A binder for this site on corrinoid adenosyltransferase has to cover a chemically mixed surface, where hydrophobic side chains lie among charged ones and helices give way to loops. The problem is to bury the greasy parts without leaving polar groups short of partners. All structures and outcomes here are computed predictions, and none comes from an assay.

Target sequence: MTKVVTKTGDQGQTALIGGSRVSKGTLRVAAYGEVDELNSCLGLAATHLQDPECKAVVEELQHTLFTLGADLASPAGVEVPRVENSHIDHLEEVMEGLMVDLPPLEEFILPGGGPAGAALHLARTVARRAERTTVLLATEEEVNPAAVIFLNRLSDLLFVLARVANKREGRPETLADFSKKKERR

Starting design, a three-helix minibinder of 68 residues: MSIIEIFAELYEEQFKAAYKFLIEKAEEAKSPAIKEQLREIAQGYREGFEKGKKNKGRQLLIQIFNFL

In silico complex, binder last:
């Protein structure tokens, strides 16, 4: 009789018994799946964005995320578009340009604002999750290092973009009560 | 301590933890390719940290509550 447990998709048990190849395949699928989710979050933000510059940045990011998804899905040596250092440099350039118009933060802010700002904050945290998954993958399998660094910088850009969208579209940001969090510790 | 100083300290602690993790994993890895990629990622994290220290507008320190 064939083992039904492995056929029913107890992926954690099979991965531990079946060796690193099954575990690595799961991480790779999760990594590029989370990039797909991230791109969907940006699509949601795009439906709410009114500011032309923010819209253009999001559209450009969605195209680059298609490249990133193909890169992460494809082992070294497979001929697909790959993230390059120039993509990372571009994120930094865009972020620095947007930051010119932002007042410095003196307090934590709640992730929110208008619908576009809120969606961009959600995308930011999905980017952080994709980054963590991709780093774990990189400890076990070959991964383009630029892909990980791109995700790291992307979450920074998305924070700035959320703030810019809220500011330019007249949506206030709520300050977090940092002292109450300290008291609970 | 001001909120800016708190952000700077938390940002630095997050970087140190992430960098330490990557370097430790690189030292543990048996594959030269894996060692090299983890060290390259760590260097990219360092470059981002140094840029963040110089640019106070990178109050993107909100990510400091996320760990690798």
């Amino acid at each position: 009789m064939t083992k039904v447990v492995t056929k029913t998709g107890d992926q954690g048990q099979t991965a531990l018994i079946g060796g690193s190849r099954v575990s690595k395949g799961t991480l790779r699928v999760a990594a590029y799946g989370e990039v797909d989710e991230l791109n969907s979050c940006l699509g949601l933000a795009a439906t709410h964005l009114q500011d032309p510059e923010c819209k253009a940045v999001v559209e450009e990011l969605q195209h680059t995320l298609f490249t990133l998804g193909a890169d992460l899905a494809s082992p070294a040596g497979v001929e697909v578009p790959r993230v390059e250092n120039s993509h990372i440099d571009h994120l930094e350039e865009v972020m620095e340009g947007l930051m010119v118009d932002l007042p410095p933060l003196e307090e934590f802010i709640l992730p929110g604002g208008g619908p576009a700002g809120a969606a961009l904050h959600l995308a930011r945290t999905v980017a952080r999750r994709a980054e963590r998954t991709t780093v774990l993958l990189a400890t076990e399998e070959e991964v383009n290092p630029a892909a990980v660094i791109f995700l790291n910088r992307l979450s920074d850009l998305l924070f700035v973009l959320a703030r810019v969208a809220n500011k330019r579209e007249g949506r206030p940001e709520t300050l977090a009560d940092f002292s109450k969090k300290k008291e609970r510790r | 301590m001001s909120i800016i100083e708190i952000f700077a300290e938390l940002y630095e602690e997050q970087f140190k933890a992430a960098y330490k993790f990557l370097i430790e994993k690189a030292e543990e890895a048996k594959s030269p390719a894996i060692k090299e990629q983890l060290r390259e990622i760590a260097q990219g994290y360092r470059e981002g940290f140094e840029k963040g220290k110089k640019n106070k507008g990178r109050q993107l320190l909100i990510q400091i509550f996320n760990f690798l």

Below, residues numbered up to 68 are the binder's, and higher numbers are the target's. At the start, helix 1 touches F108 and T139, helix 2 runs past A138, P145 and V148, and helix 3 lies against M95 and F159. Each step mutates the template, the best design so far. Because mutations come in groups, explanations for their effects are inferences.

The first step is Q14->M + L38->P + Q63->F, and the modelled interface deteriorates sharply. L38 packs against A138 and T139, whereas proline only grazes A138 and, lacking a backbone NH, probably disturbs helix 2. The pose shifts, F63 lies against the charged D156, and M14 finds no lasting partner.

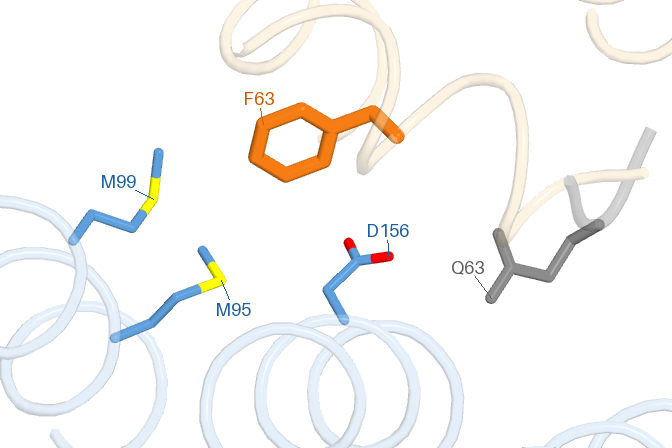
Q63->F near target M95, M99 and D156, with the old binder laid onto the new pose, the old side chain gray, the new one orange and target residues blue. Dashes in these pictures mark polar contacts in a single prediction; the text goes by what most predictions agree on, which may be fewer bonds.

F21->I + R58->K + N66->K leaves predicted affinity about level. All three positions lose their contacts, including the salt bridges from R58 to E92 and D156. In the shifted pose, new hydrogen bonds from Q59 to the P103 backbone and from Q63 to D156 may compensate. The template stays.

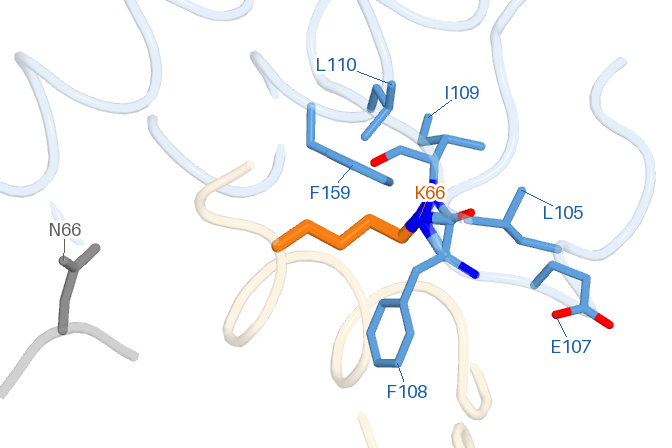
N66->K near target L105, F108 and F159, with the old binder laid onto the new pose.

Q37->S + L61->R + I62->V is predicted to boost binding. Serine gives up the glutamine's hydrogen bonds to the backbone of A138, E141 and V143, and rests on P145. The gains appear on helix 3, where neither old side chain had a steady partner. As the pose shifts, R61 bonds to the L105 backbone and pairs with E106, while V62 packs against M99, D156 and V160. This plausibly seats the helix better, and all three mutations enter the template.

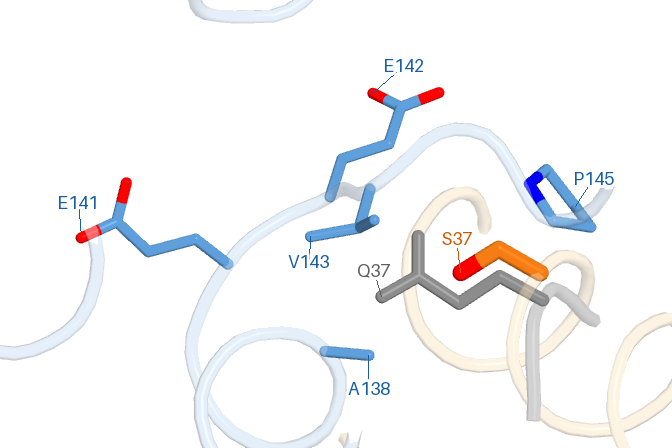
Q37->S beside target A138, E141, V143 and P145.

With I4->F + A33->N + R58->V + L68->F, the design scores about even with the template, which is kept. F4 loses the contact with E106, but N33, V58 and F68 still touch E142, M99 and F108, respectively. Keeping the same partners may explain why so little changes.

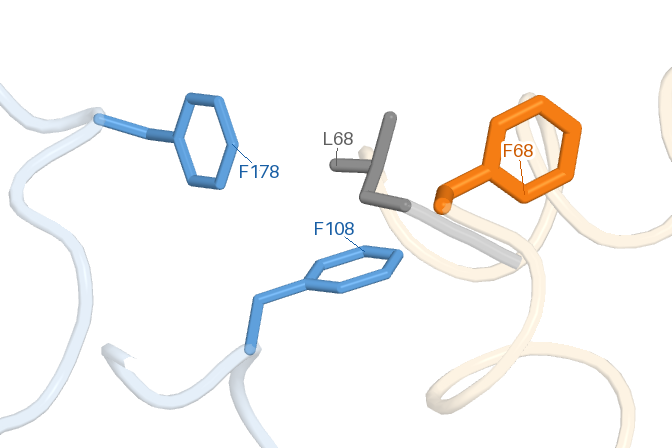
L68->F near target F108 and F178.

F21->L + V62->A + N66->T + L68->E ranks worse. In the template, N66 hydrogen-bonds to R124, S155 and D156, a network that threonine does not reproduce. A62 loses the valine's packing, E68 leaves the ring of F108, and L21 leaves T139. The pose moves and R61 loses its bonds too, suggesting that helix 3 has come loose.

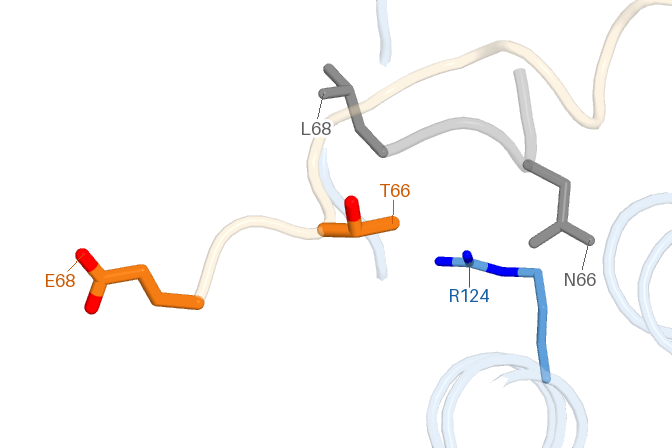
N66->T and L68->E with target R124, the old binder laid onto the new pose.

The modelled interface holds steady under E40->A + Q59->L + R61->K + F65->Q, so the template is unchanged. A40 and L59 keep the contacts with P145 and M95, while K61 merely packs on L105, without the arginine's polar bonds. F65 touches L105 through F108, as well as F159. Glutamine retains both aromatic partners and adds a hydrogen bond to the I109 backbone, which may offset the losses.

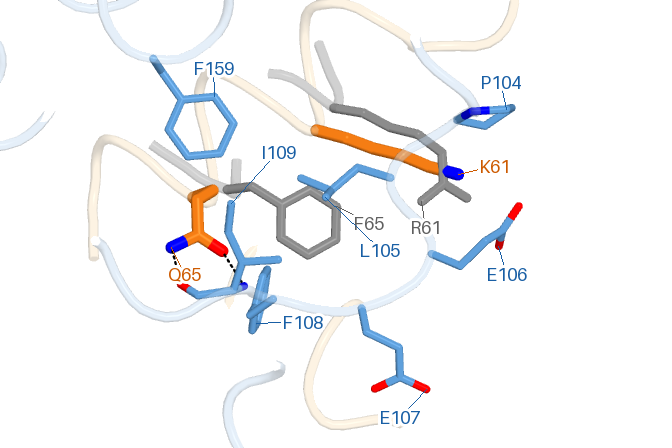
F65->Q and R61->K near target L105, F108, I109 and F159.

After I4->R + F7->A + F21->P + I41->K, predicted affinity is far lower. No reliable pose emerges, so the new contacts cannot be read. Likely liabilities include removing the ring that meets F108, putting proline in helix 1, and placing a charge where I41 meets the nonpolar P145 and V148.

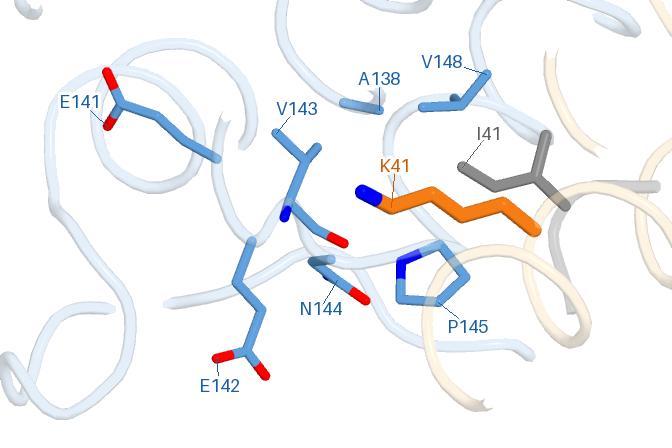
I41->K near target A138, P145 and V148, with the variant laid onto the earlier design's pose.

A33->P + I41->F + E47->D scores far below the template. F41 keeps the isoleucine's partners and also reaches V135, A138, V143 and N144, yet its neighbours I34 and E40 lose their packing. P33 leaves E142, and D47 loses a faint contact with R153. The ring may wedge helix 2 away, though the proline could also be responsible.

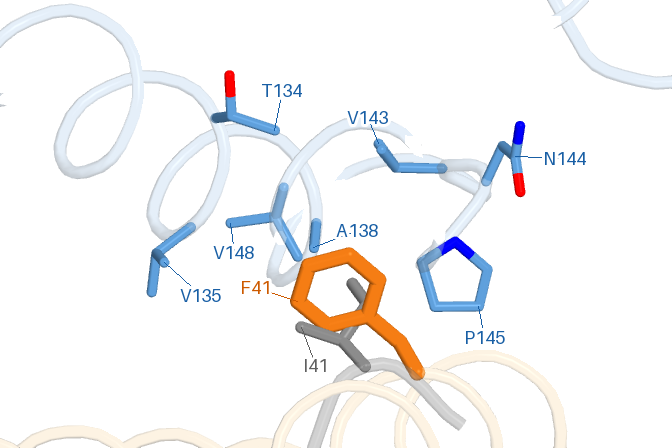
I41->F among target V135, A138, P145 and V148, with the old binder laid onto the new pose.

E40->M + I41->V + Y45->A + F65->R is predicted to diminish binding. M40 and V41 keep their partners, but A45 loses the tyrosine's hydrogen bond to E131 and its packing on V148 and N152. In a shifted pose, R65 abandons the aromatic patch for salt bridges with E131 and D156, close to the like-charged R128. The new ion pairs apparently do not repay the lost packing.

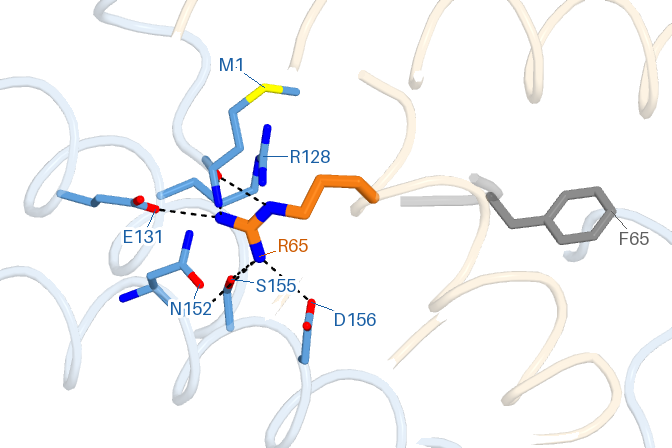
F65->R near target R128, E131 and D156, with the old binder laid onto the new pose.

Predicted affinity is much lower for K25->E + L38->N + E47->K + I64->V. N38 trades nonpolar packing for a hydrogen bond to the A138 backbone, possibly a poor exchange once the cost of shedding water is counted. E25 still touches T139, K47 brushes the positive R153, and V64 loses a slight contact with F108. The pose shifts and R61 loses its bonds.

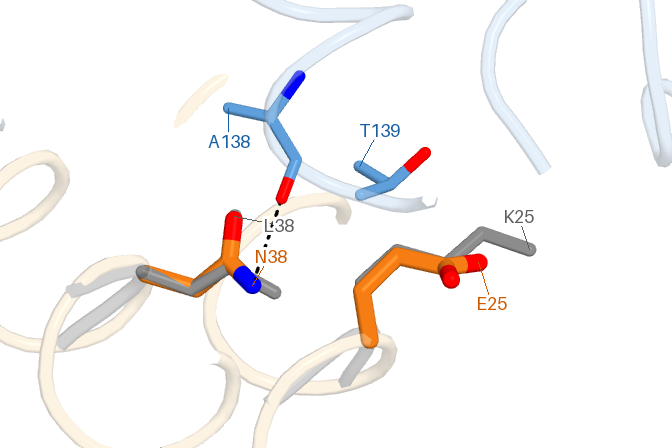
L38->N and K25->E beside target A138 and T139.

E40->R + I41->Y + F65->W ranks far worse. R40 stays on P145, but Y41 hydrogen-bonds to E131 while Y45 loses both that bond and its contact with V148. A large ring at 41 again appears to displace its neighbours. W65 bonds to the I109 backbone and reaches P111, H121 and R124, so a wider footprint is no guarantee of improvement.

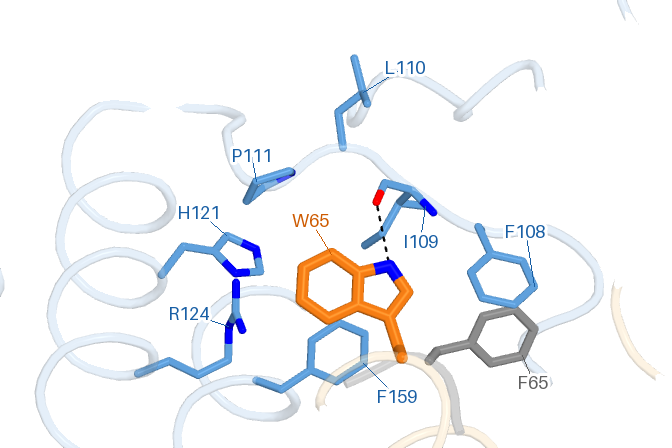
F65->W among target F108, I109, H121, R124 and F159.

With I4->L + F7->W + S37->R + G44->Y, the modelled interface deteriorates badly. L4 leaves E106, W7 stays on F108, R37 pairs with E142, and Y44 packs on I149 and bonds to N152. These contacts do not explain so large a drop. One possibility is that glycine allows a close approach, with its backbone bonded to R153, that tyrosine prevents.

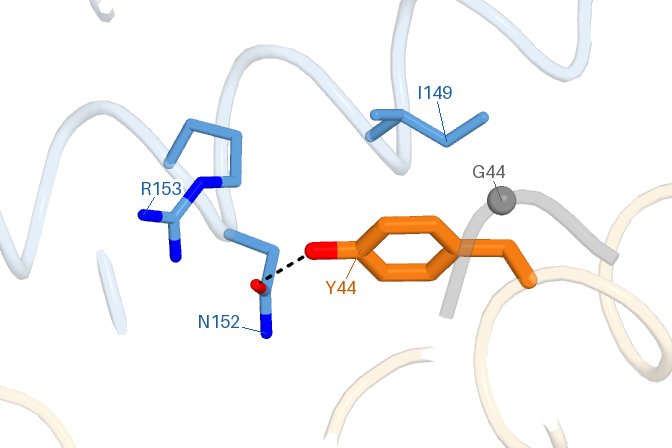
G44->Y near target I149, N152 and R153.

L38->A + R58->Y + F65->M scores below the template. Alanine is too short to maintain the packing on A138 and T139. Y58 still touches M99 but lacks the arginine's hydrogen bond to its backbone, and M65 keeps most of the phenylalanine's partners without adding a polar bond. The gap at 38 is a plausible cause.

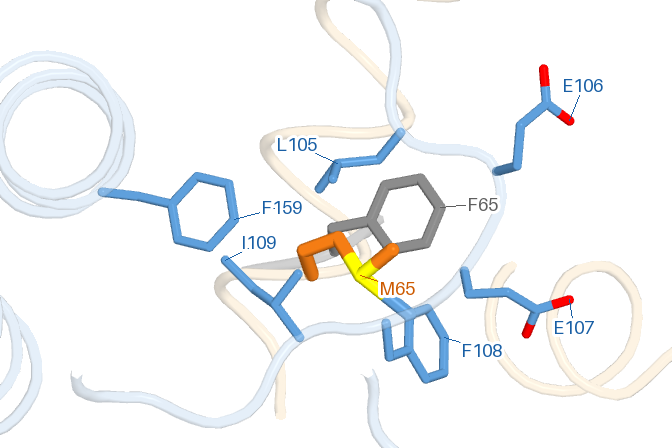
F65->M near target L105, F108 and F159.

I34->L + G48->S + R61->T + F67->D is predicted to diminish binding greatly. T61 loses the bonds to L105 and E106, L34 keeps E141 but loses E142, and S48 makes only glancing contacts. D67 forms salt bridges with R124 and R128, but the pose shifts, separating G44 from R153 and V62 from M99 and D156. Those losses probably outweigh the charge pairing.

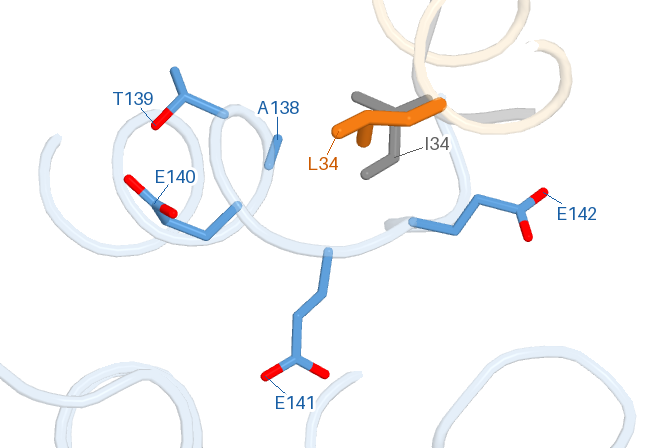
I34->L beside target E141 and E142.

I34->Y + E40->Y + Q63->I + I64->L also ranks far worse. Y34 hydrogen-bonds to the backbone from A138 to E141, and Y40 reaches N85 and I149, while positions 63 and 64 remain marginal. Accommodating the two rings may be what shifts the pose, in which A33 leaves E142, L38 leaves T139 and Y45 leaves V148.

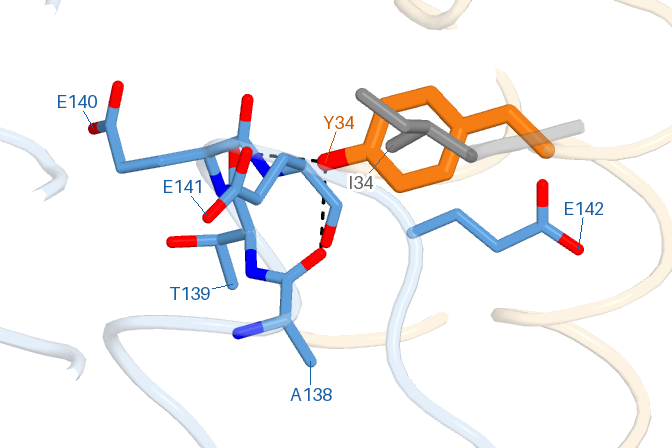
I34->Y beside target A138, T139, E140 and E141.

For I3->L + I34->K + Q59->L + F65->N, predicted affinity is higher. L3 keeps the contact with F178. K34 moves from E141 and E142 to T139 and E140, bonding to the T139 backbone and bringing positive charge to an acidic stretch. L59 extends its packing from M95 to M99, a good match of nonpolar side chains. N65 still touches L105, F108 and F159 and adds a bond to the I109 backbone. No single mutation can be credited, and all four are carried forward.

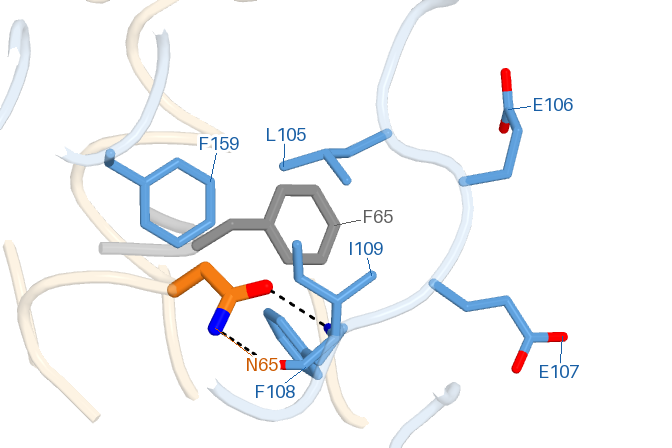
F65->N near target L105, F108, I109 and F159.

This design is the best overall, ranking better than the start with a confidently predicted interface. It carries I3->L + I34->K + Q37->S + Q59->L + L61->R + I62->V + F65->N.

Final design: MSLIEIFAELYEEQFKAAYKFLIEKAEEAKSPAKKESLREIAQGYREGFEKGKKNKGRLLRVQINNFL

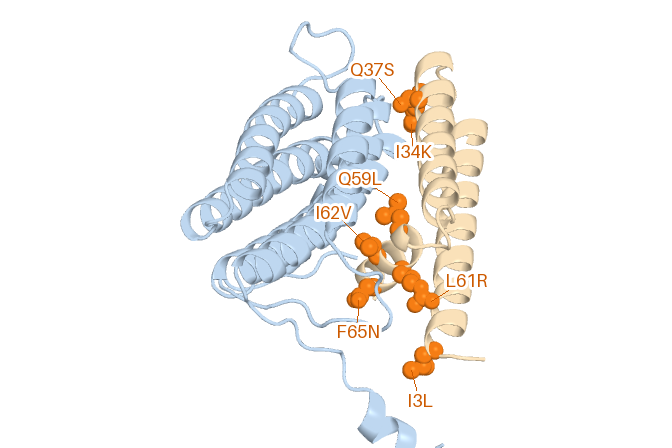
The final complex, with the target pale blue, the binder pale orange and side chains that differ from the start as orange spheres.

For this target, the predictions favor moderately sized hydrophobic side chains combined with hydrogen bonds to exposed target backbone. On helix 2, that means L38 against A138, I41 against P145 and V148, and Y45 reaching E131, with glycine at 44 and with K34 and S37 bonding to the backbone of T139 and V143. On helix 3, they favor L59 on the methionines, V62 against F159 and V160, a long basic residue at 61 beside L105, an amide at 65 reaching I109, and N66 among R124, S155 and D156. Helix 1 contributes nonpolar cover for F108 and F178.

The predictions disfavor designs that put proline in these helices, add aromatic bulk at 34, 41 or 44, or strip away the packing of L38, Y45 or V62, although each such change was tested alongside others. Extra contacts and salt bridges tend not to help the modelled interface when they displace the packing already there.